# A Minibinder Against the Helical Face of 1-Aminocyclopropane-1-Carboxylate Deaminase

## The site and the starting binder

The most distinctive residue of this site is the target's last one, a tyrosine whose aromatic ring ends the chain beside a run of charged and nonpolar helix residues. The target is 1-aminocyclopropane-1-carboxylate deaminase from Burkholderia, perhaps only one domain of it. Every structure and outcome here is computed by a prediction model; none is measured in an assay.

Target sequence: MPSCDETAAARWWQPPSSPTLVCIVGDDTLPAACCGALANRLAGVPQVALLSCAEPARLHALWLDARERMPAEAAQVERALGRLSRDVRLLLWSQQPASLDWVGGVHGHQTFVVRHCPLTCDETELRRAADAALTLLRSAMRLRIDAEY

Starting binder, 79 residues: VFEEVFREIERSWSRKGRVEGFERLYSALMRVQREIRRIRRKRGLTEEDEEEIEELRLSAYQLIDNFLEQFRRSQREER

Predicted structure:
């Protein structure tokens, strides 16, 4: 029971809700404090959700090999991403974002990447990640206005 | 119309914190979407209707930009 939560393949640091338009997807290449610190910085911004994915390259392989039944760990990621509306955009935050590219294909979400690779959880890296999320949020909100008519 | 909405969002954010400010932004944008949709459902759009739609779109863009800039400023101040 606790082992699944302790080593969960998918973990919400800021869960999605009705107004969510951007989901940051981090992974275990980030320094340990990064996701918690970013969640604190973005607290009170329901338009941005924050998910972390453990061992994304291994989960990618498991997801690709699933023919009839998805392994439990890959199913965690699939279910987490399933909570997101189809128009939510994923923002990959990782030292190796190519390992996370597959998550957009699970339910058909567009993916984007934080341009800088975070080596630390310092103020500069957190600000860059938050700014990237807000920039993507701005674009997502504008697109919804344009698409309505 | 949107000037008053923007001021209400700013007042809410100052008094009740970021969560309510972002909730009000979301609600305001939903209202803009509904209004644009309502106008576009008319059988024939006049030039005045097209101008109103454009005004709503530009006002929503400004609302988004102003609110996000205020949020970024508050991030620097809350430290």
């Amino acid at each position: 029971m606790p082992s699944c939560d302790e080593t969960a393949a998918a973990r919400w640091w800021q869960p999605p809700s009705s107004p969510t338009l951007v989901c940051i997807v981090g992974d275990d290449t980030l320094p340990a404090a990064c996701c918690g610190a970013l969640a604190n910085r973005l607290a009170g911004v329901p338009q941005v959700a924050l998910l972390s994915c453990a061992e994304p390259a291994r989960l990618h392989a498991l997801w690709l090999d699933a023919r009839e039944r998805m392994p439990a760990e890959a199913a965690q990621v699939e279910r987490a991403l399933g909570r997101l509306s189809r128009d939510v955009r994923l923002l990959l935050w990782s030292q190796q974002p190519a390992s996370l590219d597959w998550v957009g294909g699970v339910h058909g979400h567009q993916t984007f990447v934080v341009r800088h690779c975070p080596l630390t959880c310092d103020e500069t890296e957190l600000r860059r990640a938050a700014d990237a999320a807000l920039t993507l949020l701005r674009s997502a909100m504008r697109l919804r206005i344009d698409a309505e008519y | 119309v949107f000037e008053e909405v923007f001021r209400e969002i700013e007042r809410s954010w100052s008094r009740k914190g970021r969560v309510e400010g972002f909730e009000r932004l979301y609600s305001a944008l939903m209202r803009v979407q509904r209004e644009i949709r309502r106008i576009r459902r008319k059988r024939g759009l006049t030039e005045e209707d097209e101008e109103e739609i454009e005004e709503l779109r530009l006002s929503a863009y400004q609302l988004i930009d102003n609110f996000l800039e205020q949020f970024r400023r508050s991030q620097r101040e809350e430290r």

The target offers three kinds of surface: a loop from Ala43 to Gln47, a helix carrying Arg138, Met141, Arg142, Ile145 and Asp146, and the chain end at Glu148 and Tyr149. The binder meets them with its second and third helices. Each variant below changes two residues of the reference, which is the best design so far; a variant replaces the reference only if it is predicted to bind better.

## The charged helix and its nonpolar neighbors

The first variant puts alanine in place of Arg40 and proline in place of Asp65. In the reference, Arg40 on helix 2 packs against the target's Tyr149 and hydrogen-bonds to its backbone, while Asp65 on helix 3 forms salt bridges with the target's Arg138 and Arg142. Predicted affinity falls sharply. The model no longer places the binder with confidence, so no new contacts can be read. Proline disrupts helices, which probably matters in the middle of helix 3, though the arginine mutation may contribute.

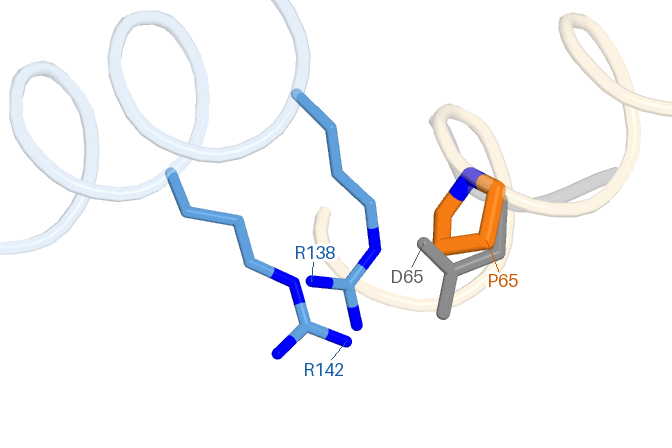
Proline in place of Asp65, laid onto the earlier pose, with the target's Arg138 and Arg142 in blue, the old side chain gray and the new one orange. Here and below, any dashes link polar atoms that lie close in one sampled model; a bond that most other predictions lack is treated as absent in the text.

The next variant carries threonine in place of Leu25 and glutamate in place of Tyr61. Leu25 packs on the target's Met141; Tyr61 packs on Arg142, Ile145 and Asp146 and hydrogen-bonds to Asp146. The pair is computed to be highly unfavorable, again without a trustworthy pose. Glutamate would bring negative charge toward Asp146, a likely source of repulsion, but the threonine is not ruled out.

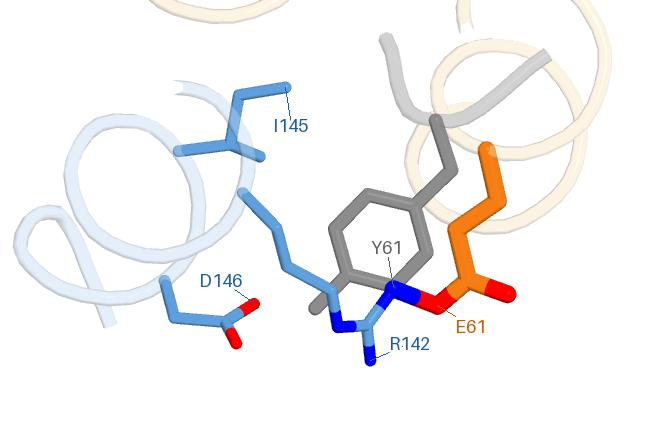
Glutamate in place of Tyr61, near the target's Arg142, Ile145 and Asp146.

Glutamate in place of Tyr61 returns with valine in place of Ile64, a residue that packs on the target's Arg138, Met141 and Arg142. This variant, too, is predicted to bind much more weakly, and its placement is uncertain. The same charge conflict at Asp146 may be at work; valine's smaller side chain could also cost some packing.

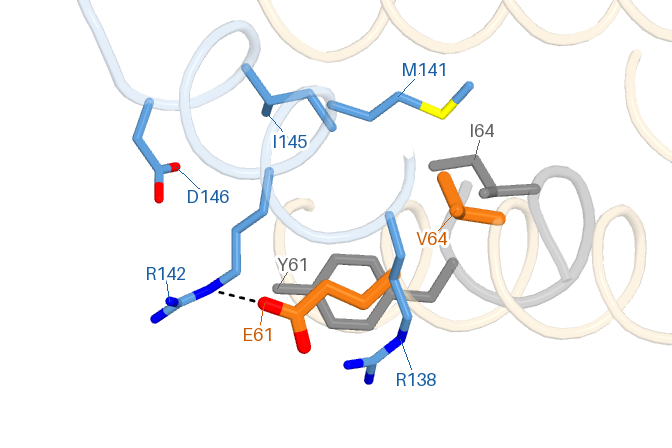
Glutamate in place of Tyr61 and valine in place of Ile64, near the target's Arg138, Met141, Arg142, Ile145 and Asp146.

Valine in place of Leu25 and leucine in place of Phe71 test two nonpolar positions together. Leu25 covers Met141, and Phe71 packs on the target's Val45 and Leu134. The modelled interface deteriorates clearly. Leu71 keeps both of its neighbors, but Val25 loses its hold on Met141, perhaps because it is shorter. Elsewhere, Gln33 gains a hydrogen bond to the backbone of the target's Arg144, while contacts from Phe22, Val32 and Arg40 disappear.

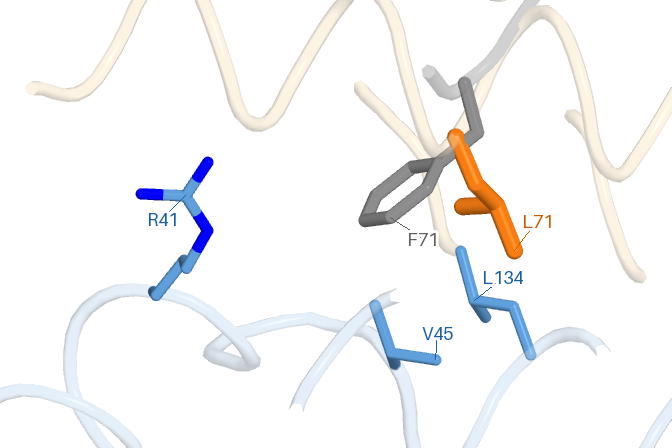
Leucine in place of Phe71, near the target's Arg41, Val45 and Leu134.

In the following variant, aspartate replaces Ser59, which has no lasting contact with the target, and histidine replaces Tyr61, with its packing and its hydrogen bond to Asp146. The modelled interface improves clearly, and this variant becomes the reference. His61 hydrogen-bonds to both Arg142 and Asp146 and still packs on Arg142; Asp59 stays clear of the target. A smaller, polar ring may suit this charged pair better than tyrosine, although the two mutations are not separated.

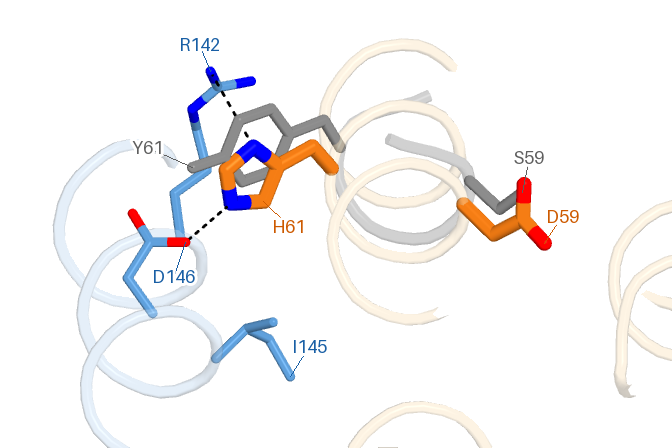
Histidine in place of Tyr61 and aspartate in place of Ser59, near the target's Arg142, Ile145 and Asp146.

## The loop, the chain end and the binder's edges

Leucine now takes the place of Glu23, which does not touch the target, and methionine the place of Ile36, which packs on the target's Glu148. Predicted affinity rises plainly, and both mutations are carried forward. Leu23 packs on Pro46, Met36 reaches Tyr149 as well as Glu148, and Arg15 now packs on Ala43. Added nonpolar contact is the likely benefit, with no way to divide it between the two.

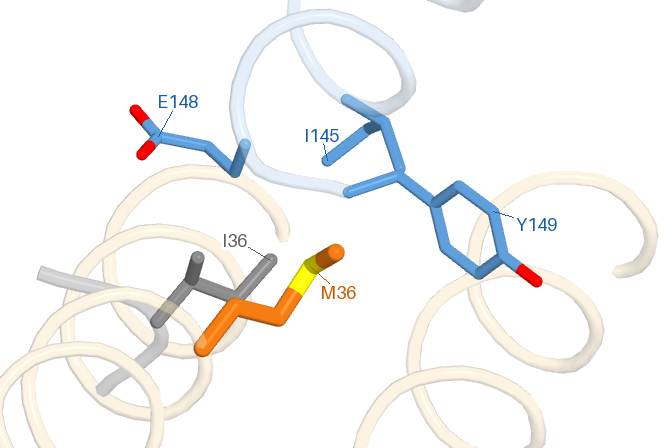
Methionine in place of Ile36, near the target's Ile145, Glu148 and Tyr149.

At the binder's edges, glutamate replaces Arg7 and glutamine replaces Arg79, neither of which has a stable target contact. Predicted affinity is essentially unchanged, so the reference stays. Glu7 remains free, and Gln79 only grazes the target's Arg41 and Glu123. Positions this far from the main contacts probably have little influence.

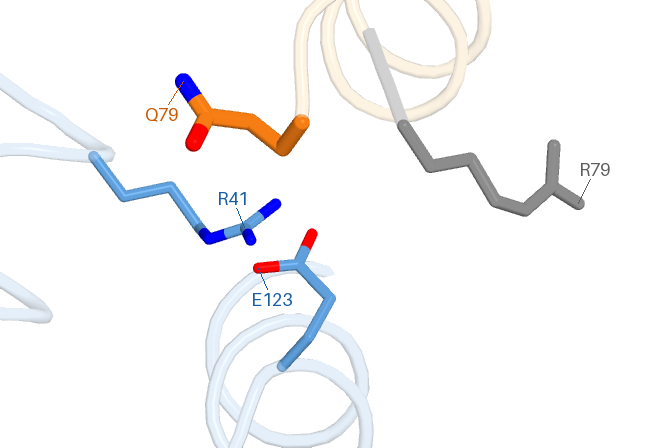
Glutamine in place of Arg79, with the old binder laid onto the new pose, near the target's Arg41 and Glu123.

Lysine in place of Arg18 is paired with glutamate in place of Arg37. Arg18 hydrogen-bonds to the backbone of the target's Arg41 and Ala43 and packs on Gly44; Arg37 forms a salt bridge with Glu148 and packs on it. The variant is predicted to bind more weakly, by a plain margin. Lys18 keeps the backbone hydrogen bonds but not the Gly44 packing, whereas Glu37 loses its target contact altogether. Like charges facing each other at Glu148 offer a plausible reason.

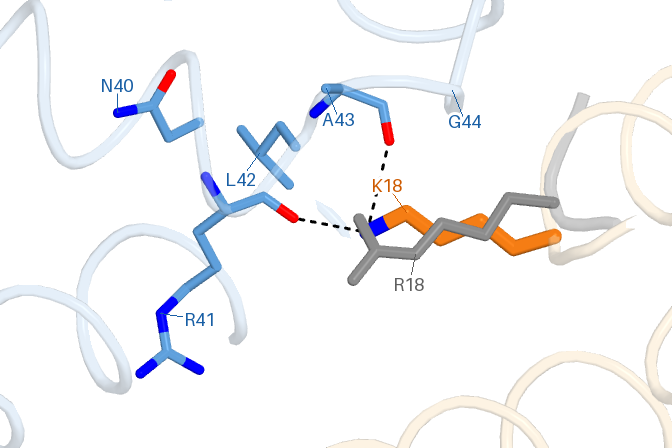
Lysine in place of Arg18, near the target's Asn40, Arg41, Leu42, Ala43 and Gly44.

## The Pro19 edge

Tyr26 on helix 2 packs on the target's Pro19, and Gln33, further along, packs on Glu148. With tryptophan in place of Tyr26 and arginine in place of Gln33, the result is computed to be strongly unfavorable. Trp26 adds contact with Leu21. Arg33 gains a salt bridge with Glu148 but also sits near Arg144, where like charges may offset that gain. More contacts do not mean a better prediction here.

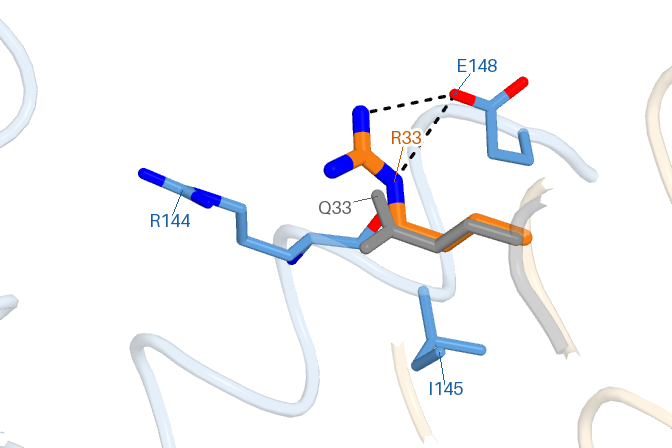
Arginine in place of Gln33, near the target's Arg144, Ile145 and Glu148.

Tryptophan in place of Tyr26 is tried again, now with glutamine in place of Arg79, which has no steady contact. Predicted affinity again drops by a large margin. Trp26 still packs on Pro19, Gln79 touches nothing lasting, and Arg15 loses Ala43. Since the glutamine was neutral beside another mutation, the larger tryptophan is the likelier culprit, perhaps through its bulk.

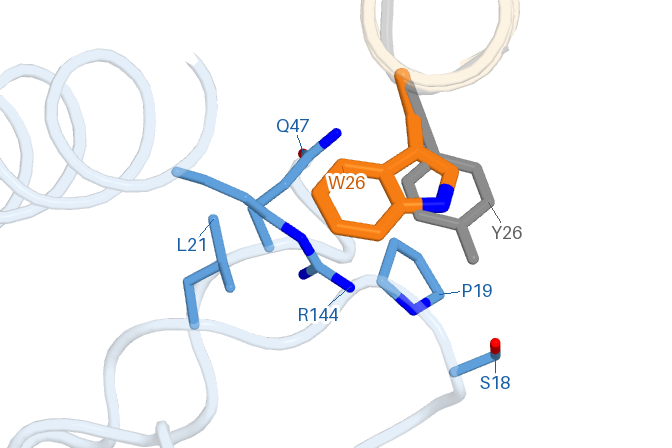
Tryptophan in place of Tyr26, near the target's Ser18, Pro19, Leu21, Gln47 and Arg144.

Asparagine in place of Tyr26, with leucine in place of Arg79, gives the Pro19 contact a much smaller partner. The prediction barely moves, and the reference is kept. Asn26 still packs on Pro19, and Leu79 makes no steady contact. It seems the tyrosine ring is not essential here, unless the two mutations offset each other.

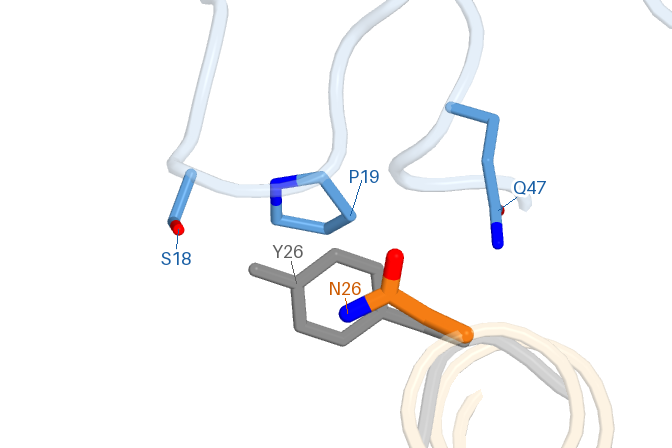
Asparagine in place of Tyr26, near the target's Ser18, Pro19 and Gln47.

## Tyr149 and the Ala43 to Gln47 loop

Alanine in place of Arg40 comes back, this time with glutamine in place of Arg57. In the present reference Arg40 only brushes Glu148 and Tyr149, while Arg57 packs on Ile145 and Tyr149 and forms a salt bridge with Asp146. This variant is predicted to bind far more weakly. Ala40 packs on Tyr149, but Gln57 keeps only Ile145. Losing the positive charge opposite Asp146 is a reasonable explanation, though not an isolated one.

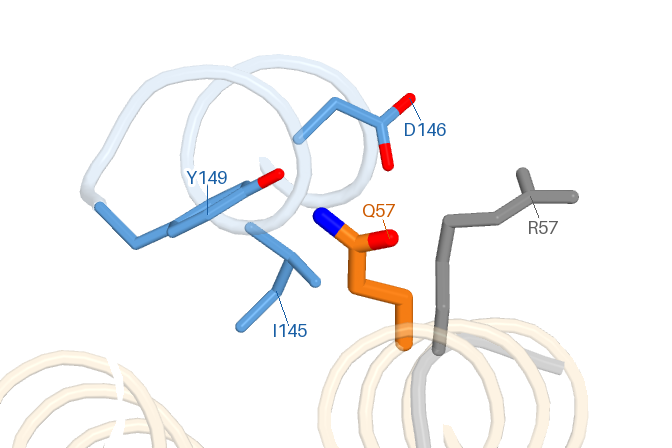
Glutamine in place of Arg57, near the target's Ile145, Asp146 and Tyr149.

Leucine in place of Arg15 and valine in place of Phe22 both concern the loop. Arg15 packs on Ala43; Phe22 packs on Val45, Pro46 and Gln47, and its backbone hydrogen-bonds to Gln47. The modelled interface deteriorates badly, leaving no reliable pose to inspect. Valine is much smaller than phenylalanine and probably fills less of this nonpolar surface.

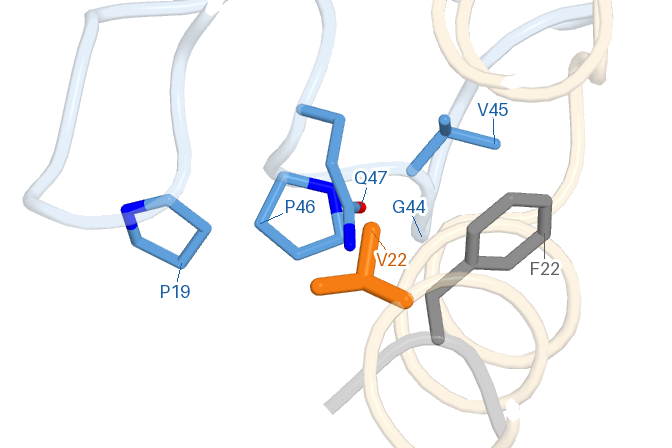
Valine in place of Phe22, laid onto the earlier pose, near the target's Pro19, Gly44, Val45, Pro46 and Gln47.

Phe22 changes again, to aspartate, together with lysine in place of Glu54, a residue that packs on Tyr149 and hydrogen-bonds to it. The computed outcome is very unfavorable. Asp22 makes only marginal contact with Gly44, Pro46 and Gln47, and Lys54 scarcely meets Tyr149. A small charged group is a poor match for Val45 and Pro46, which may explain part of the loss.

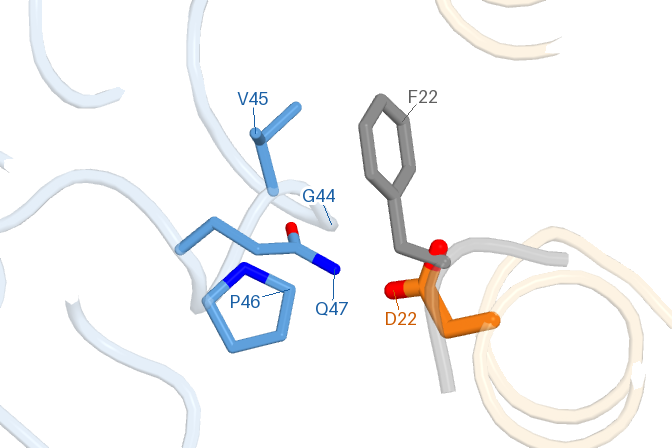
Aspartate in place of Phe22, near the target's Gly44, Val45, Pro46 and Gln47.

Next, leucine replaces Arg18, with its backbone hydrogen bonds to Arg41 and Ala43, and arginine replaces Ala60, which packs on Ile145. Predicted affinity falls steeply, and the binder's position becomes uncertain. Leucine's side chain cannot form hydrogen bonds, a likely handicap at this loop, but the bulky arginine at position 60 remains an equally open suspect.

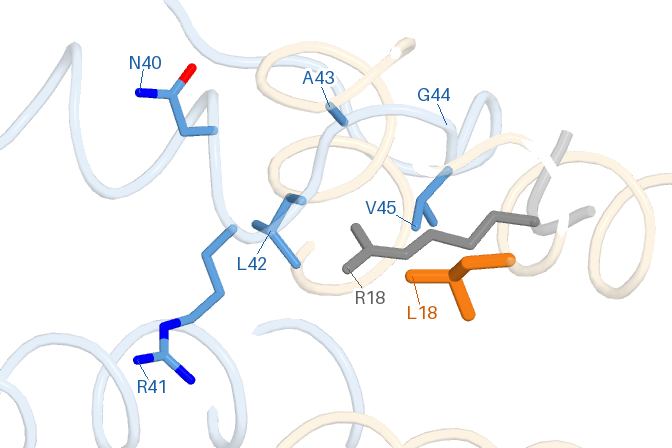
Leucine in place of Arg18, laid onto the earlier pose, near the target's Asn40, Arg41, Leu42, Ala43, Gly44 and Val45.

## Arg142, Asp146 and Asp131

Leucine in place of Glu54 and phenylalanine in place of His61 make two polar positions nonpolar. Glu54 hydrogen-bonds to Tyr149, and His61 to Arg142 and Asp146. The variant is predicted to bind more weakly, by a plain margin. Leu54 still packs on Tyr149, and Phe61 packs on Arg142 and Ile145, but those hydrogen bonds are gone. Their loss probably outweighs the packing that remains.

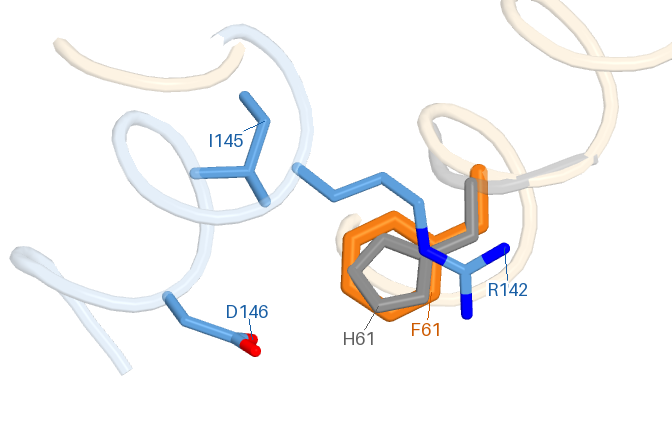
Phenylalanine in place of His61, near the target's Arg142, Ile145 and Asp146.

Isoleucine in place of Val19 accompanies glutamate in place of Arg72. Val19 packs on Gly44; Arg72 forms a salt bridge with Asp131 and hydrogen-bonds to Thr135. Predicted affinity holds steady, and the reference remains. Ile19 keeps Gly44, while Glu72 packs on Leu134 with its charge near that of Asp131. The contacts do not explain why so little changes.

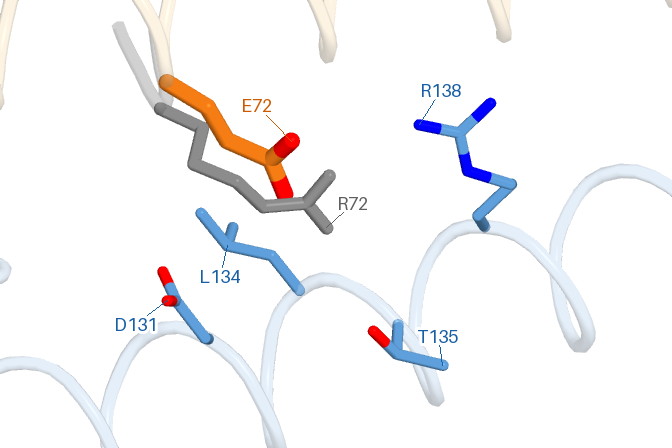
Glutamate in place of Arg72, near the target's Asp131, Leu134, Thr135 and Arg138.

## The assembled interface

The best design overall is the reference carrying Leu23, Met36, Asp59 and His61. It is predicted to bind far more tightly than the starting binder, in a confidently modelled pose.

Final binder: VFEEVFREIERSWSRKGRVEGFLRLYSALMRVQREMRRIRRKRGLTEEDEEEIEELRLDAHQLIDNFLEQFRRSQREER

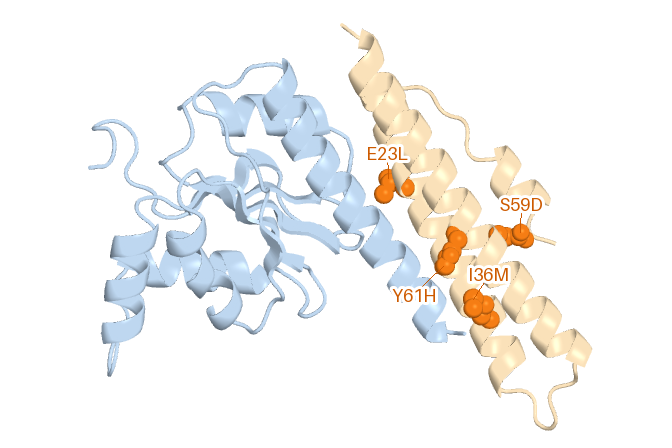
The whole final complex, with the target pale blue, the binder pale orange and the side chains that differ from the start as orange spheres.

## What this target wants from a binder

The predictions favor a large nonpolar residue at position 22, against Val45 and Pro46: both valine and aspartate there accompany large losses. Leucine at 23 extends this patch toward Pro46, and methionine at 36 reaches Tyr149; the two are supported only as a pair. At 25, leucine over Met141 looks preferable to valine or threonine, though neither was tried alone.

Across from Arg142 and Asp146, the predictions favor histidine at 61, a polar ring able to hydrogen-bond with both. Glutamate and phenylalanine fare worse, always with a partner mutation. Asp65 suits Arg138 and Arg142, and proline is best avoided there. Arginines at 37 and 57 match Glu148 and Asp146, while Arg18 serves the backbone of the Ala43 loop. Glu54 appears useful as a hydrogen-bonding partner for Tyr149. Each of these rests on paired mutations.

Position 26 tolerates asparagine in the model, but tryptophan there is best avoided. Positions 7, 19, 72 and 79 look more permissive, even where a salt bridge is lost. Contact counts alone are therefore a weak guide: the predictions favor matched charge and well-sized nonpolar groups over simply adding more contact.